Q: A histidine sits directly after another on a helix of the DUF7344 domain-containing protein from Natronoarchaeum, and a nanobody is modelled against them. These are the sequences.

Target: MTQLSTDGLDLSPDQVYDVLGHPYRRHTLCVLHSRPGSVDLTELATAVSARCDEQTPVEVDDTERHTVLVELHHNHVPRLRSVGLVAYNPAESGAVELVGDIEPLLPTLRSEDDDLQQYRLD

Starting nanobody: EVQLVESGGGLVQTGGSLRLSCTASGSILSFDYMGWYRQVPGTQYELVAGIKSDGSTNYEDSVKGRFTISRDNAKNTLYLQMNSLKPEDTGMYYCAGISRKTFEFSWGQGTQVTVSS

This is the structural model for those sequences.
Amino acid sequence: MTQLSTDGLDLSPDQVYDVLGHPYRRHTLCVLHSRPGSVDLTELATAVSARCDEQTPVEVDDTERHTVLVELHHNHVPRLRSVGLVAYNPAESGAVELVGDIEPLLPTLRSEDDDLQQYRLD
Amino acid sequence: EVQLVESGGGLVQTGGSLRLSCTASGSILSFDYMGWYRQVPGTQYELVAGIKSDGSTNYEDSVKGRFTISRDNAKNTLYLQMNSLKPEDTGMYYCAGISRKTFEFSWGQGTQVTVSS
Repeated sequence: MTQLSTDGLDLSPDQVYDVLGHPYRRHTLCVLHSRPGSVDLTELATAVSARCDEQTPVEVDDTERHTVLVELHHNHVPRLRSVGLVAYNPAESGAVELVGDIEPLLPTLRSEDDDLQQYRLD
Repeated sequence: EVQLVESGGGLVQTGGSLRLSCTASGSILSFDYMGWYRQVPGTQYELVAGIKSDGSTNYEDSVKGRFTISRDNAKNTLYLQMNSLKPEDTGMYYCAGISRKTFEFSWGQGTQVTVSS
């Protein structure tokens, strides 16, 4: 079993596995880590959808974007917020910001990100 | 635009119950998603409970088993039944929906819930 350090995260091993157990949550963390500041929920939904389907952001249609947006808002962003990894205020900016230190999770997230590095650009 | 108005807040003792209502000025079927949110003083808004158009629900961990979200489409009303209330449930509670057409949030004005120890 890969040993996960929680020294930089105030998370139990069960919480770590829950966080990493869904591609939307993993992709969310990757997108937020790659960008300074906060990311608008619609932009986040576009980026997460693009990563899931190995598309460019331009290729994501409105119906797919909205479905992912609702799922992020309804389920995944609140899960990440509840464990202290992100900040999210839907009443104000509607933006999501990485606020937790995800360095202990990066080896696992980079394994997923390496699988997706080869985005086709035409 | 469909307007949302909350009611049912108030003062209740620990262990008590309240039922919040959110009445829409039009059809709540205009929203693909509706939810209840709360702002505890000194914190940001958090999603307490949500319901999707297909009826599936989600709850913040601290309220699971105590709170129930539901809707009555004929009355254009969203409900939050809150049981076994705790002082940490104190806050301003808001109803919101995500428009099916515009993807924008519509927010109510809020109703205060205060749980005394």

How does the nanobody sit?

A: Nothing here is measured: structures and outcomes alike are computed predictions. With each chain numbered sequentially, that histidine is the target's His74. It shares a helical surface with His66, Val70, Glu71 and His73, while Arg81 and a loop carrying Pro90 and Ala91 extend the site. The nanobody covers this area with its CDR loops and part of its framework. All mutations are in the nanobody, and each design is compared with its parent, the best design so far.

Q: What does Gly50His + Phe103His do?

A: The pair is expected to hurt. In the parent, Gly50 of CDR2 only grazes target His74, and Phe103 of CDR3 rests against target His66. The variant has no reliable placement, so its contacts are unknown. A ring may crowd the space at 50, or a more polar ring may suit 103 less well.

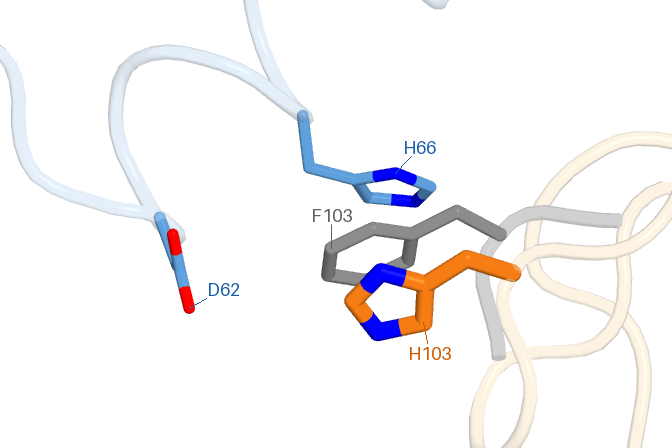
Phe103His overlaid on the parent's pose near Asp62 and His66, with the old side chain gray, the new one orange and target residues blue. These views use one predicted model apiece and draw its polar contacts as dashes; a bond that most other predictions lack is treated as absent in the text.

Q: And Tyr33His + Asn58Lys?

A: This is also expected to hurt. Tyr33 in CDR1 lies across the target's Val70, His73 and His74, and hydrogen-bonds to His74, while Asn58 in CDR2 bonds to that histidine's backbone. Histidine is shorter than tyrosine and lysine longer than asparagine, so either could upset the fit, but the model cannot place the variant with confidence.

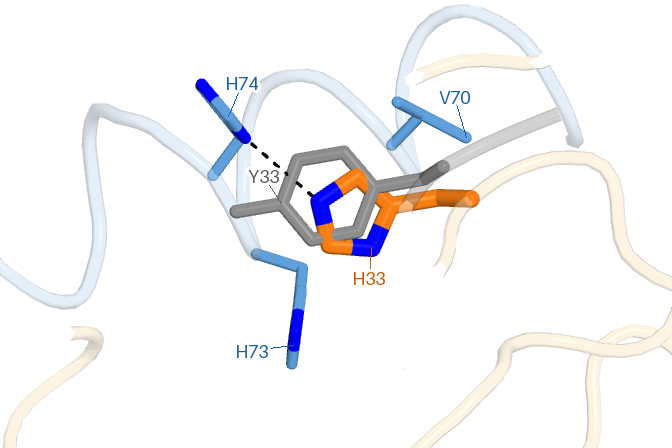
Tyr33His with target Val70, His73 and His74.

Q: How does Asn58Asp + Ile98Phe fare?

A: It is expected to hurt, and its docking is uncertain. Aspartate lacks the amide hydrogens that Asn58 can donate to the target's backbone. Ile98 in CDR3 nestles against target Leu69 and His73, where a phenyl ring may be too bulky. The two effects cannot be separated.

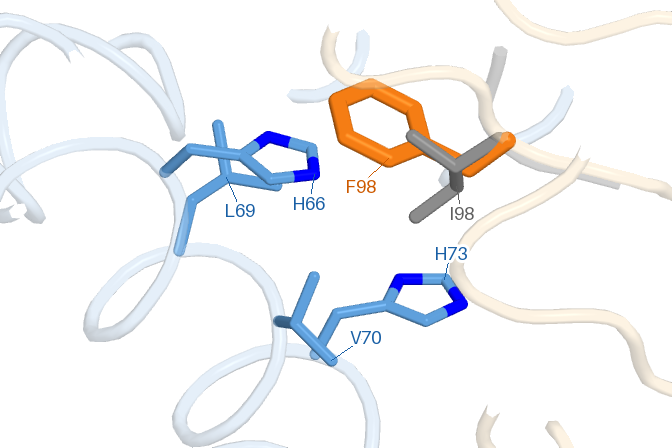
Ile98Phe overlaid on the parent's pose, with target His66, Leu69, Val70 and His73.

Q: What about Phe105Ile alone?

A: That mutation is expected to hurt. Phe105 in CDR3 lies against target His73 and Pro90, both rings that pair well with an aromatic face. No dependable pose emerges with isoleucine, which suggests that being hydrophobic is not enough here.

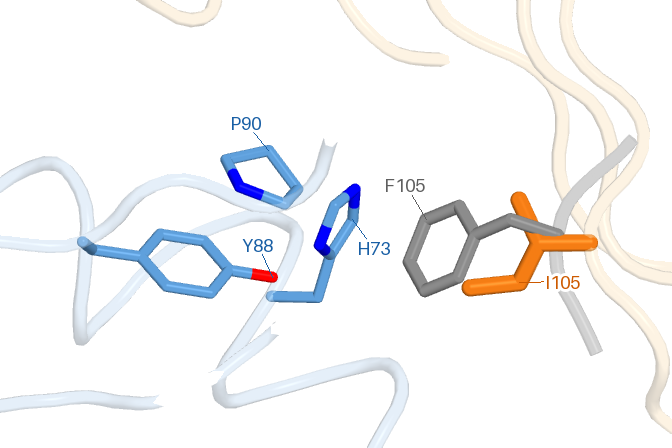
Phe105Ile overlaid on the parent's pose, with target His73, Tyr88 and Pro90.

Q: Does Lys101Thr matter?

A: It is expected to make little difference. Lys101 in CDR3 has no consistent partner on the target, so there may be little to lose. The variant's placement is uncertain, however, and the parent keeps its lysine.

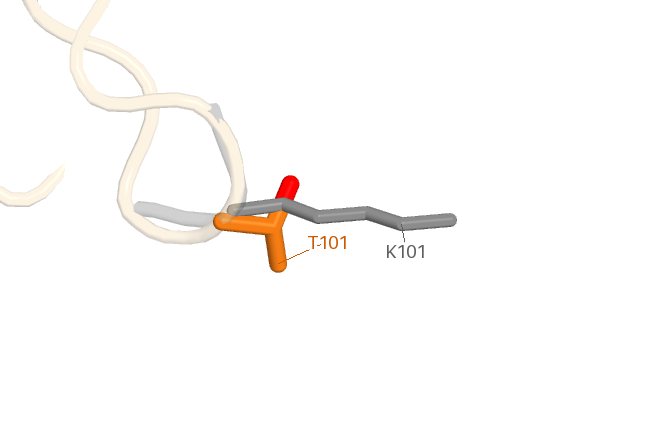
Lys101Thr overlaid on the parent's pose, with no target residue close enough to draw.

Q: What happens with Ile98Val + Ser99Thr?

A: Together they are expected to hurt, leaving no trustworthy pose. Valine shortens the side chain that meets target Leu69 and His73. Ser99 only brushes target His66, but threonine's extra methyl could alter the shape of CDR3.

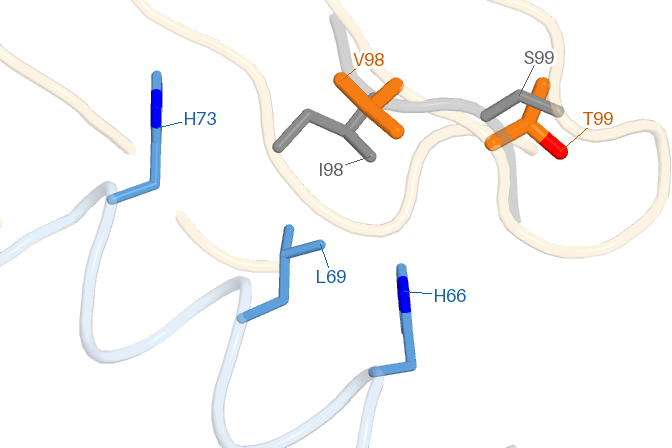
Ile98Val + Ser99Thr overlaid on the parent's pose, with target His66, Leu69 and His73.

Q: And Asn58Tyr + Phe105Asn?

A: This combination is expected to hurt. It puts a large ring where a small amide bonds to the backbone of target His74, and a small amide where a ring meets target His73 and Pro90. Either mismatch could be responsible, and the new contacts are unresolved.

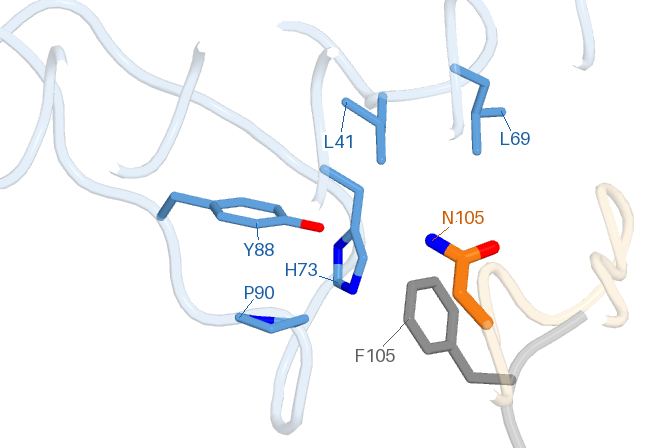
Phe105Asn with target Leu41, Leu69, His73, Tyr88 and Pro90.

Q: What comes of Tyr33Arg + Phe105Ile?

A: Again the mutations are expected to hurt. Both remove aromatic rings that touch target His73, and the nanobody finds no clear placement. Since Phe105Ile is unfavorable alone, this says little about arginine at 33.

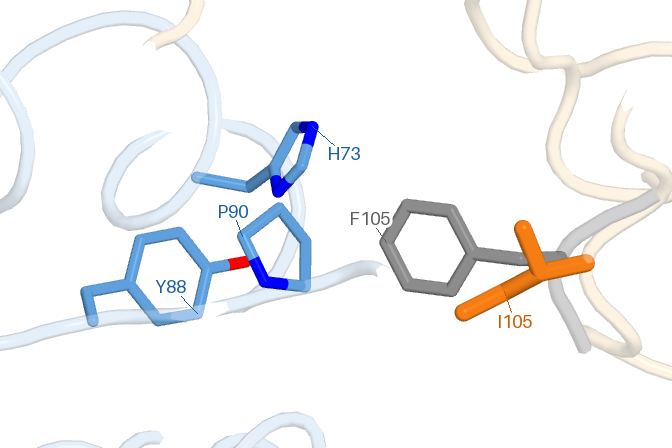
Phe105Ile overlaid on the parent's pose beside target His73, Tyr88 and Pro90.

Q: How about Phe105Trp?

A: On this parent, it is expected to hurt. Tryptophan keeps an aromatic face for target His73 and Pro90, but its larger ring system may not fit this arrangement. With the pose in doubt, that remains a guess.

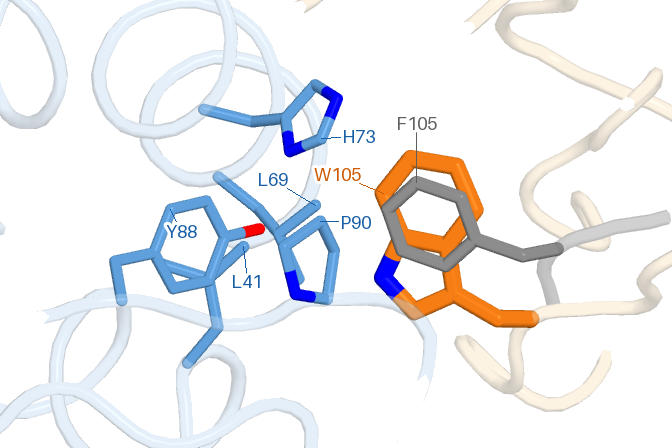
Phe105Trp with target Leu41, Leu69, His73, Tyr88 and Pro90.

Q: What does Ser56Arg do?

A: Arginine there is expected to hurt. Ser56 in CDR2 makes only glancing contact with target His74. The variant cannot be placed reliably, but a long, positive side chain may be a poor neighbor for that histidine.

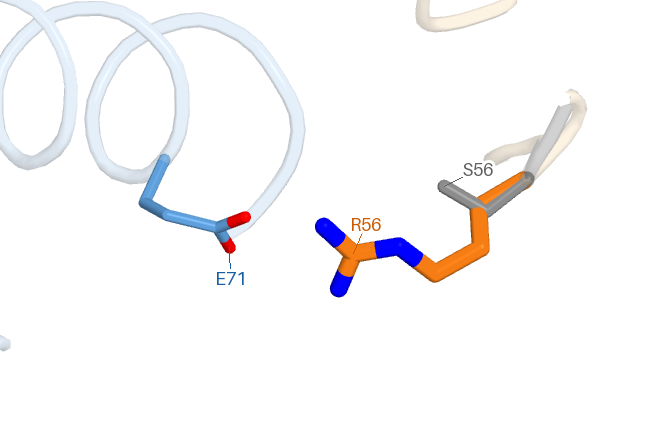
Ser56Arg overlaid on the parent's pose, with target Glu71.

Q: And Ser56Asp + Asn58Thr?

A: These are expected to help greatly, and this design becomes the parent. Asp56 forms a hydrogen bond to target His74, which serine hardly reaches. Thr58 stays against His74, though the backbone bond made by asparagine is absent in this model. A short carboxylate is a natural acceptor for a histidine NH and may explain the gain, but neither mutation is isolated.

Other contacts shift too. The nanobody's Ile98 now meets target His66, and its Phe103 reaches target Thr63. Meanwhile its Tyr45 loses a backbone hydrogen bond to target Arg81, its Leu47 leaves His74, and its Lys52 leaves Val70.

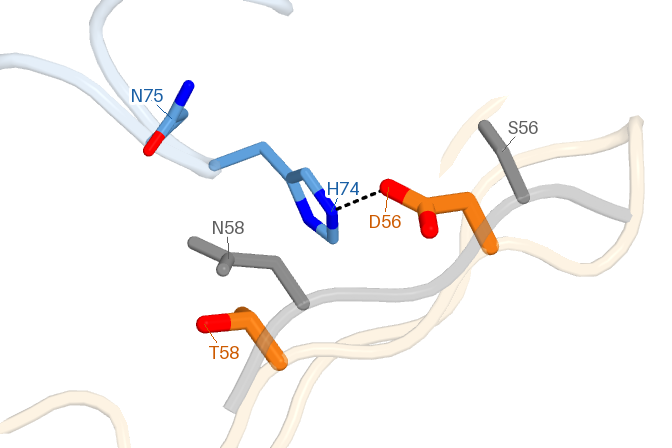
Ser56Asp + Asn58Thr with target His74 and Asn75.

Q: From that parent, what does Ile98Val + Phe103Thr do?

A: It is expected to hurt badly. Ile98 and Phe103 both press on target His66, and Phe103 also covers target Asp62 and Thr63. Shrinking both probably strips nonpolar cover from this end of the helix, although no firm pose is available to show it.

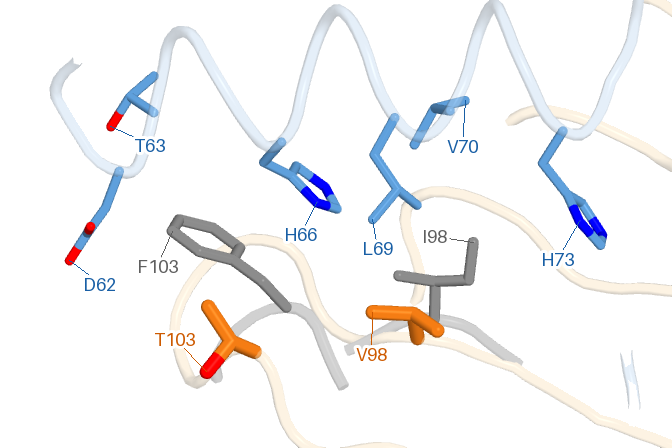
Ile98Val + Phe103Thr overlaid on the parent's pose, with target Asp62, Thr63, His66, Leu69, Val70 and His73.

Q: And Ile98Gly by itself?

A: Glycine is expected to hurt a great deal, and the docking becomes unreliable. It removes the side chain touching target His66 and may also loosen CDR3. Here the loss can be assigned to position 98 alone.

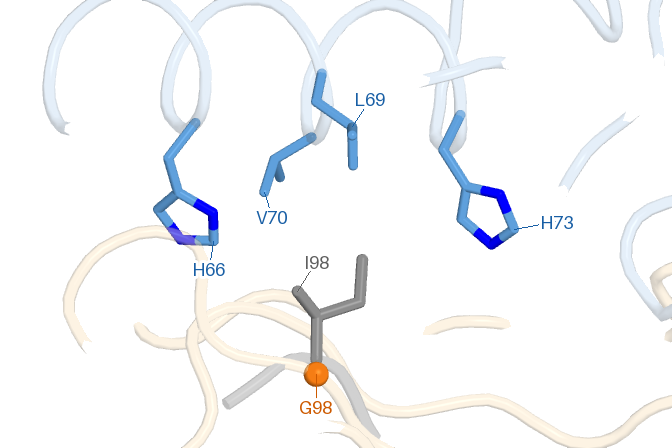
Ile98Gly overlaid on the parent's pose, with target His66, Leu69, Val70 and His73.

Q: What about Tyr33Gln + Asp56Ser?

A: The pair is expected to hurt severely. Tyr33 and Asp56 each hydrogen-bond to target His74, so replacing the ring and restoring serine disturbs that residue's partners together. The variant's own contacts are too uncertain to divide the blame.

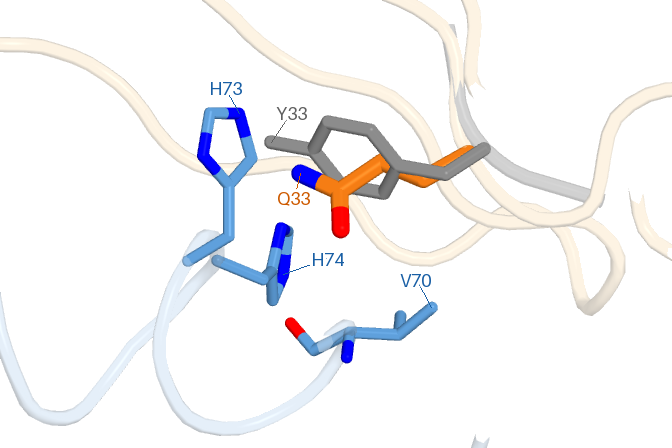
Tyr33Gln overlaid on the parent's pose, with target Val70, His73 and His74.

Q: How does Asp32Trp + Phe103Ala turn out?

A: It too is expected to hurt heavily, with no settled pose. Asp32 in CDR1 touches and hydrogen-bonds to target His66, and tryptophan cannot act as the same kind of acceptor. Alanine removes the ring lying over target Asp62, Thr63 and His66. Added bulk at 32 apparently does not compensate.

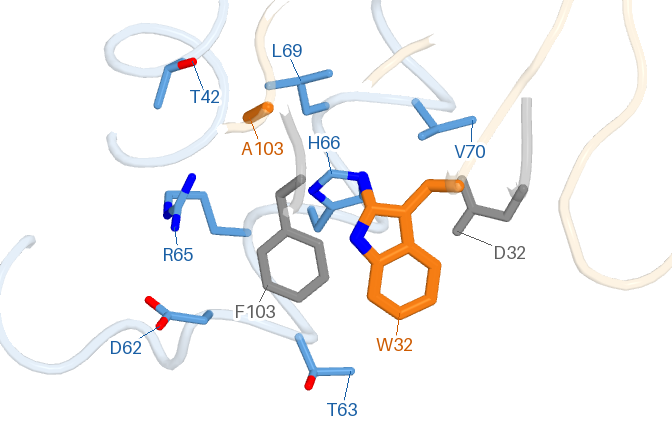
Asp32Trp + Phe103Ala with target Thr42, Asp62, Thr63, Arg65, His66, Leu69 and Val70.

Q: What is the outlook for Arg100Pro + Glu104Lys?

A: They are expected to help, and both carry forward into a new parent. Neither original CDR3 residue has a lasting target contact. Pro100 now sits against target His66, while Lys104 still has no steady partner, and Phe103 lets go of target Thr63. Proline offers a compact nonpolar ring and may stiffen the loop, but a contribution from lysine cannot be excluded.

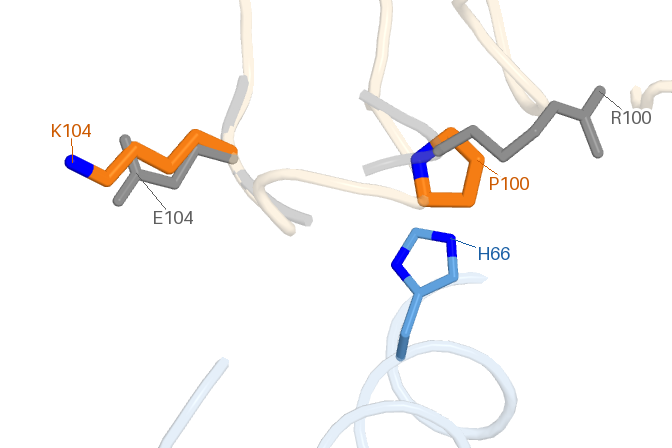
Arg100Pro + Glu104Lys with target His66.

Q: And Ser99Ala?

A: This is expected to hurt sharply. Alanine skims target His66 just as serine does. Elsewhere, the nanobody's Phe103 gains contact with target Arg65 and Leu69, and its Tyr45 loses target Pro90. Those shifts do not explain so large a drop; perhaps the serine hydroxyl supports the loop's shape.

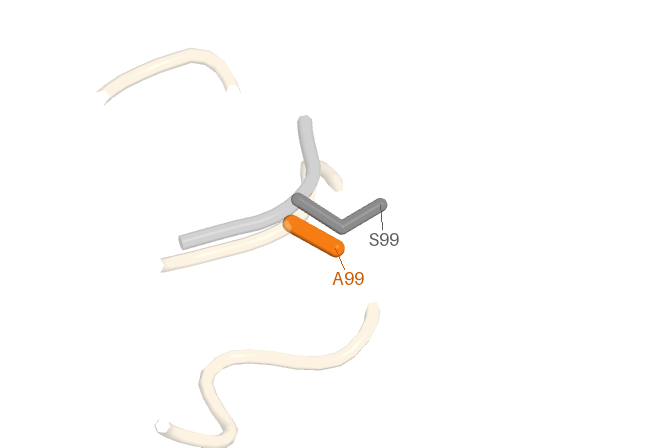
Ser99Ala, with no target residue close enough to draw.

Q: What does Tyr33Gln + Phe103Asn do?

A: These mutations are expected to hurt. Gln33 keeps target Val70 and the hydrogen bond to His74, but no longer touches His73. Asn103 hydrogen-bonds to target His66, giving up the ring's contact with Asp62 and His66, and the nanobody's Ile98 also loses His66. Polar bonds seem not to replace the aromatic surface, though the cost of each mutation is unknown.

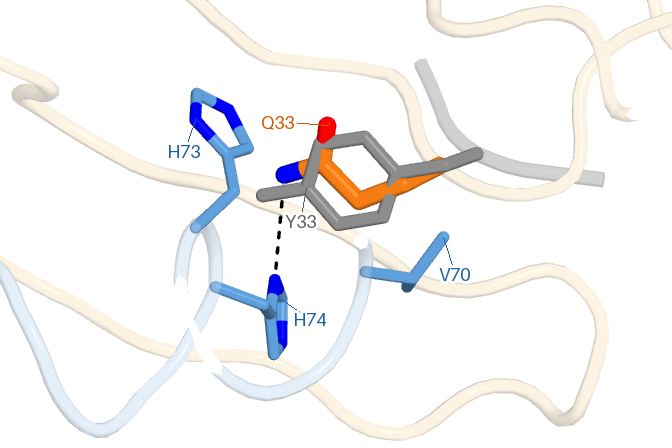
Tyr33Gln beside target Val70, His73 and His74.

Q: And Phe105Trp on the current parent?

A: Here it is expected to help, and it is kept. Phe105 in this parent touches target Leu41 and His73, whereas Trp105 touches only His73, so the contacts do not account for the gain. The same mutation is unfavorable in the starting nanobody. The intervening mutations may change how the larger ring can sit.

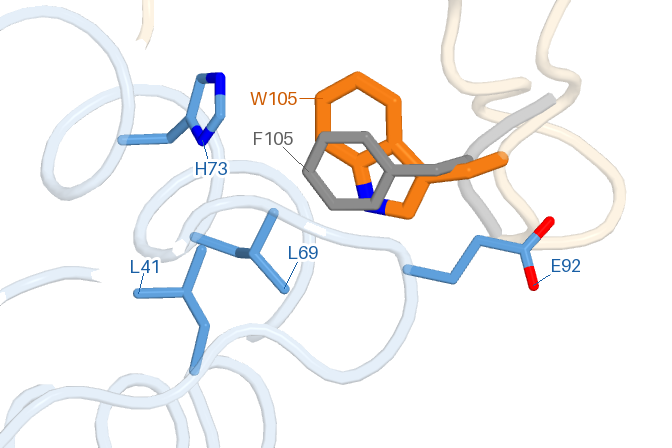
Phe105Trp with target Leu41, Leu69, His73 and Glu92.

Q: Which design is best overall?

A: The one carrying Ser56Asp + Asn58Thr + Arg100Pro + Glu104Lys + Phe105Trp. It is predicted to be far better than the start, with a confidently modelled interface.

Final nanobody: EVQLVESGGGLVQTGGSLRLSCTASGSILSFDYMGWYRQVPGTQYELVAGIKSDGDTTYEDSVKGRFTISRDNAKNTLYLQMNSLKPEDTGMYYCAGISPKTFKWSWGQGTQVTVSS

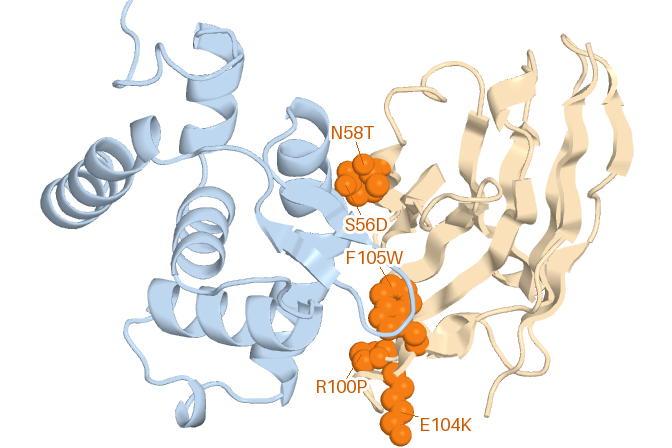
The whole final complex, with the target pale blue, the nanobody pale orange and side chains that differ from the start as orange spheres.

Q: So what does this target want from a binder?

A: The predictions favor surrounding its histidines with rings and short polar groups. Target His74 takes hydrogen bonds from Tyr33 and Asp56, and in the final model its backbone bonds to Thr58. Target His73 is met by the aromatic Tyr33, Tyr37 and Trp105, with Tyr37 adding a hydrogen bond. Target His66 pairs with Asp32 and is covered by the nonpolar Ile98, Pro100 and Phe103.

Around that core, the final model has salt bridges from the nanobody's Lys52 to target Glu71, and from its Glu46 and Glu60 to target Arg81. Framework Tyr37, Tyr45 and Trp107 lie along the target's Pro90 and Ala91 loop. No mutation tests these outer contacts.

The predictions disfavor arginine at 56, glycine at 98, alanine at 99 and isoleucine at 105. Designs replacing Tyr33 or Phe103 also fare worse, though always alongside another mutation. They favor keeping serine at 99 and an aromatic ring at 105, where the better choice between phenylalanine and tryptophan depends on the rest of the nanobody.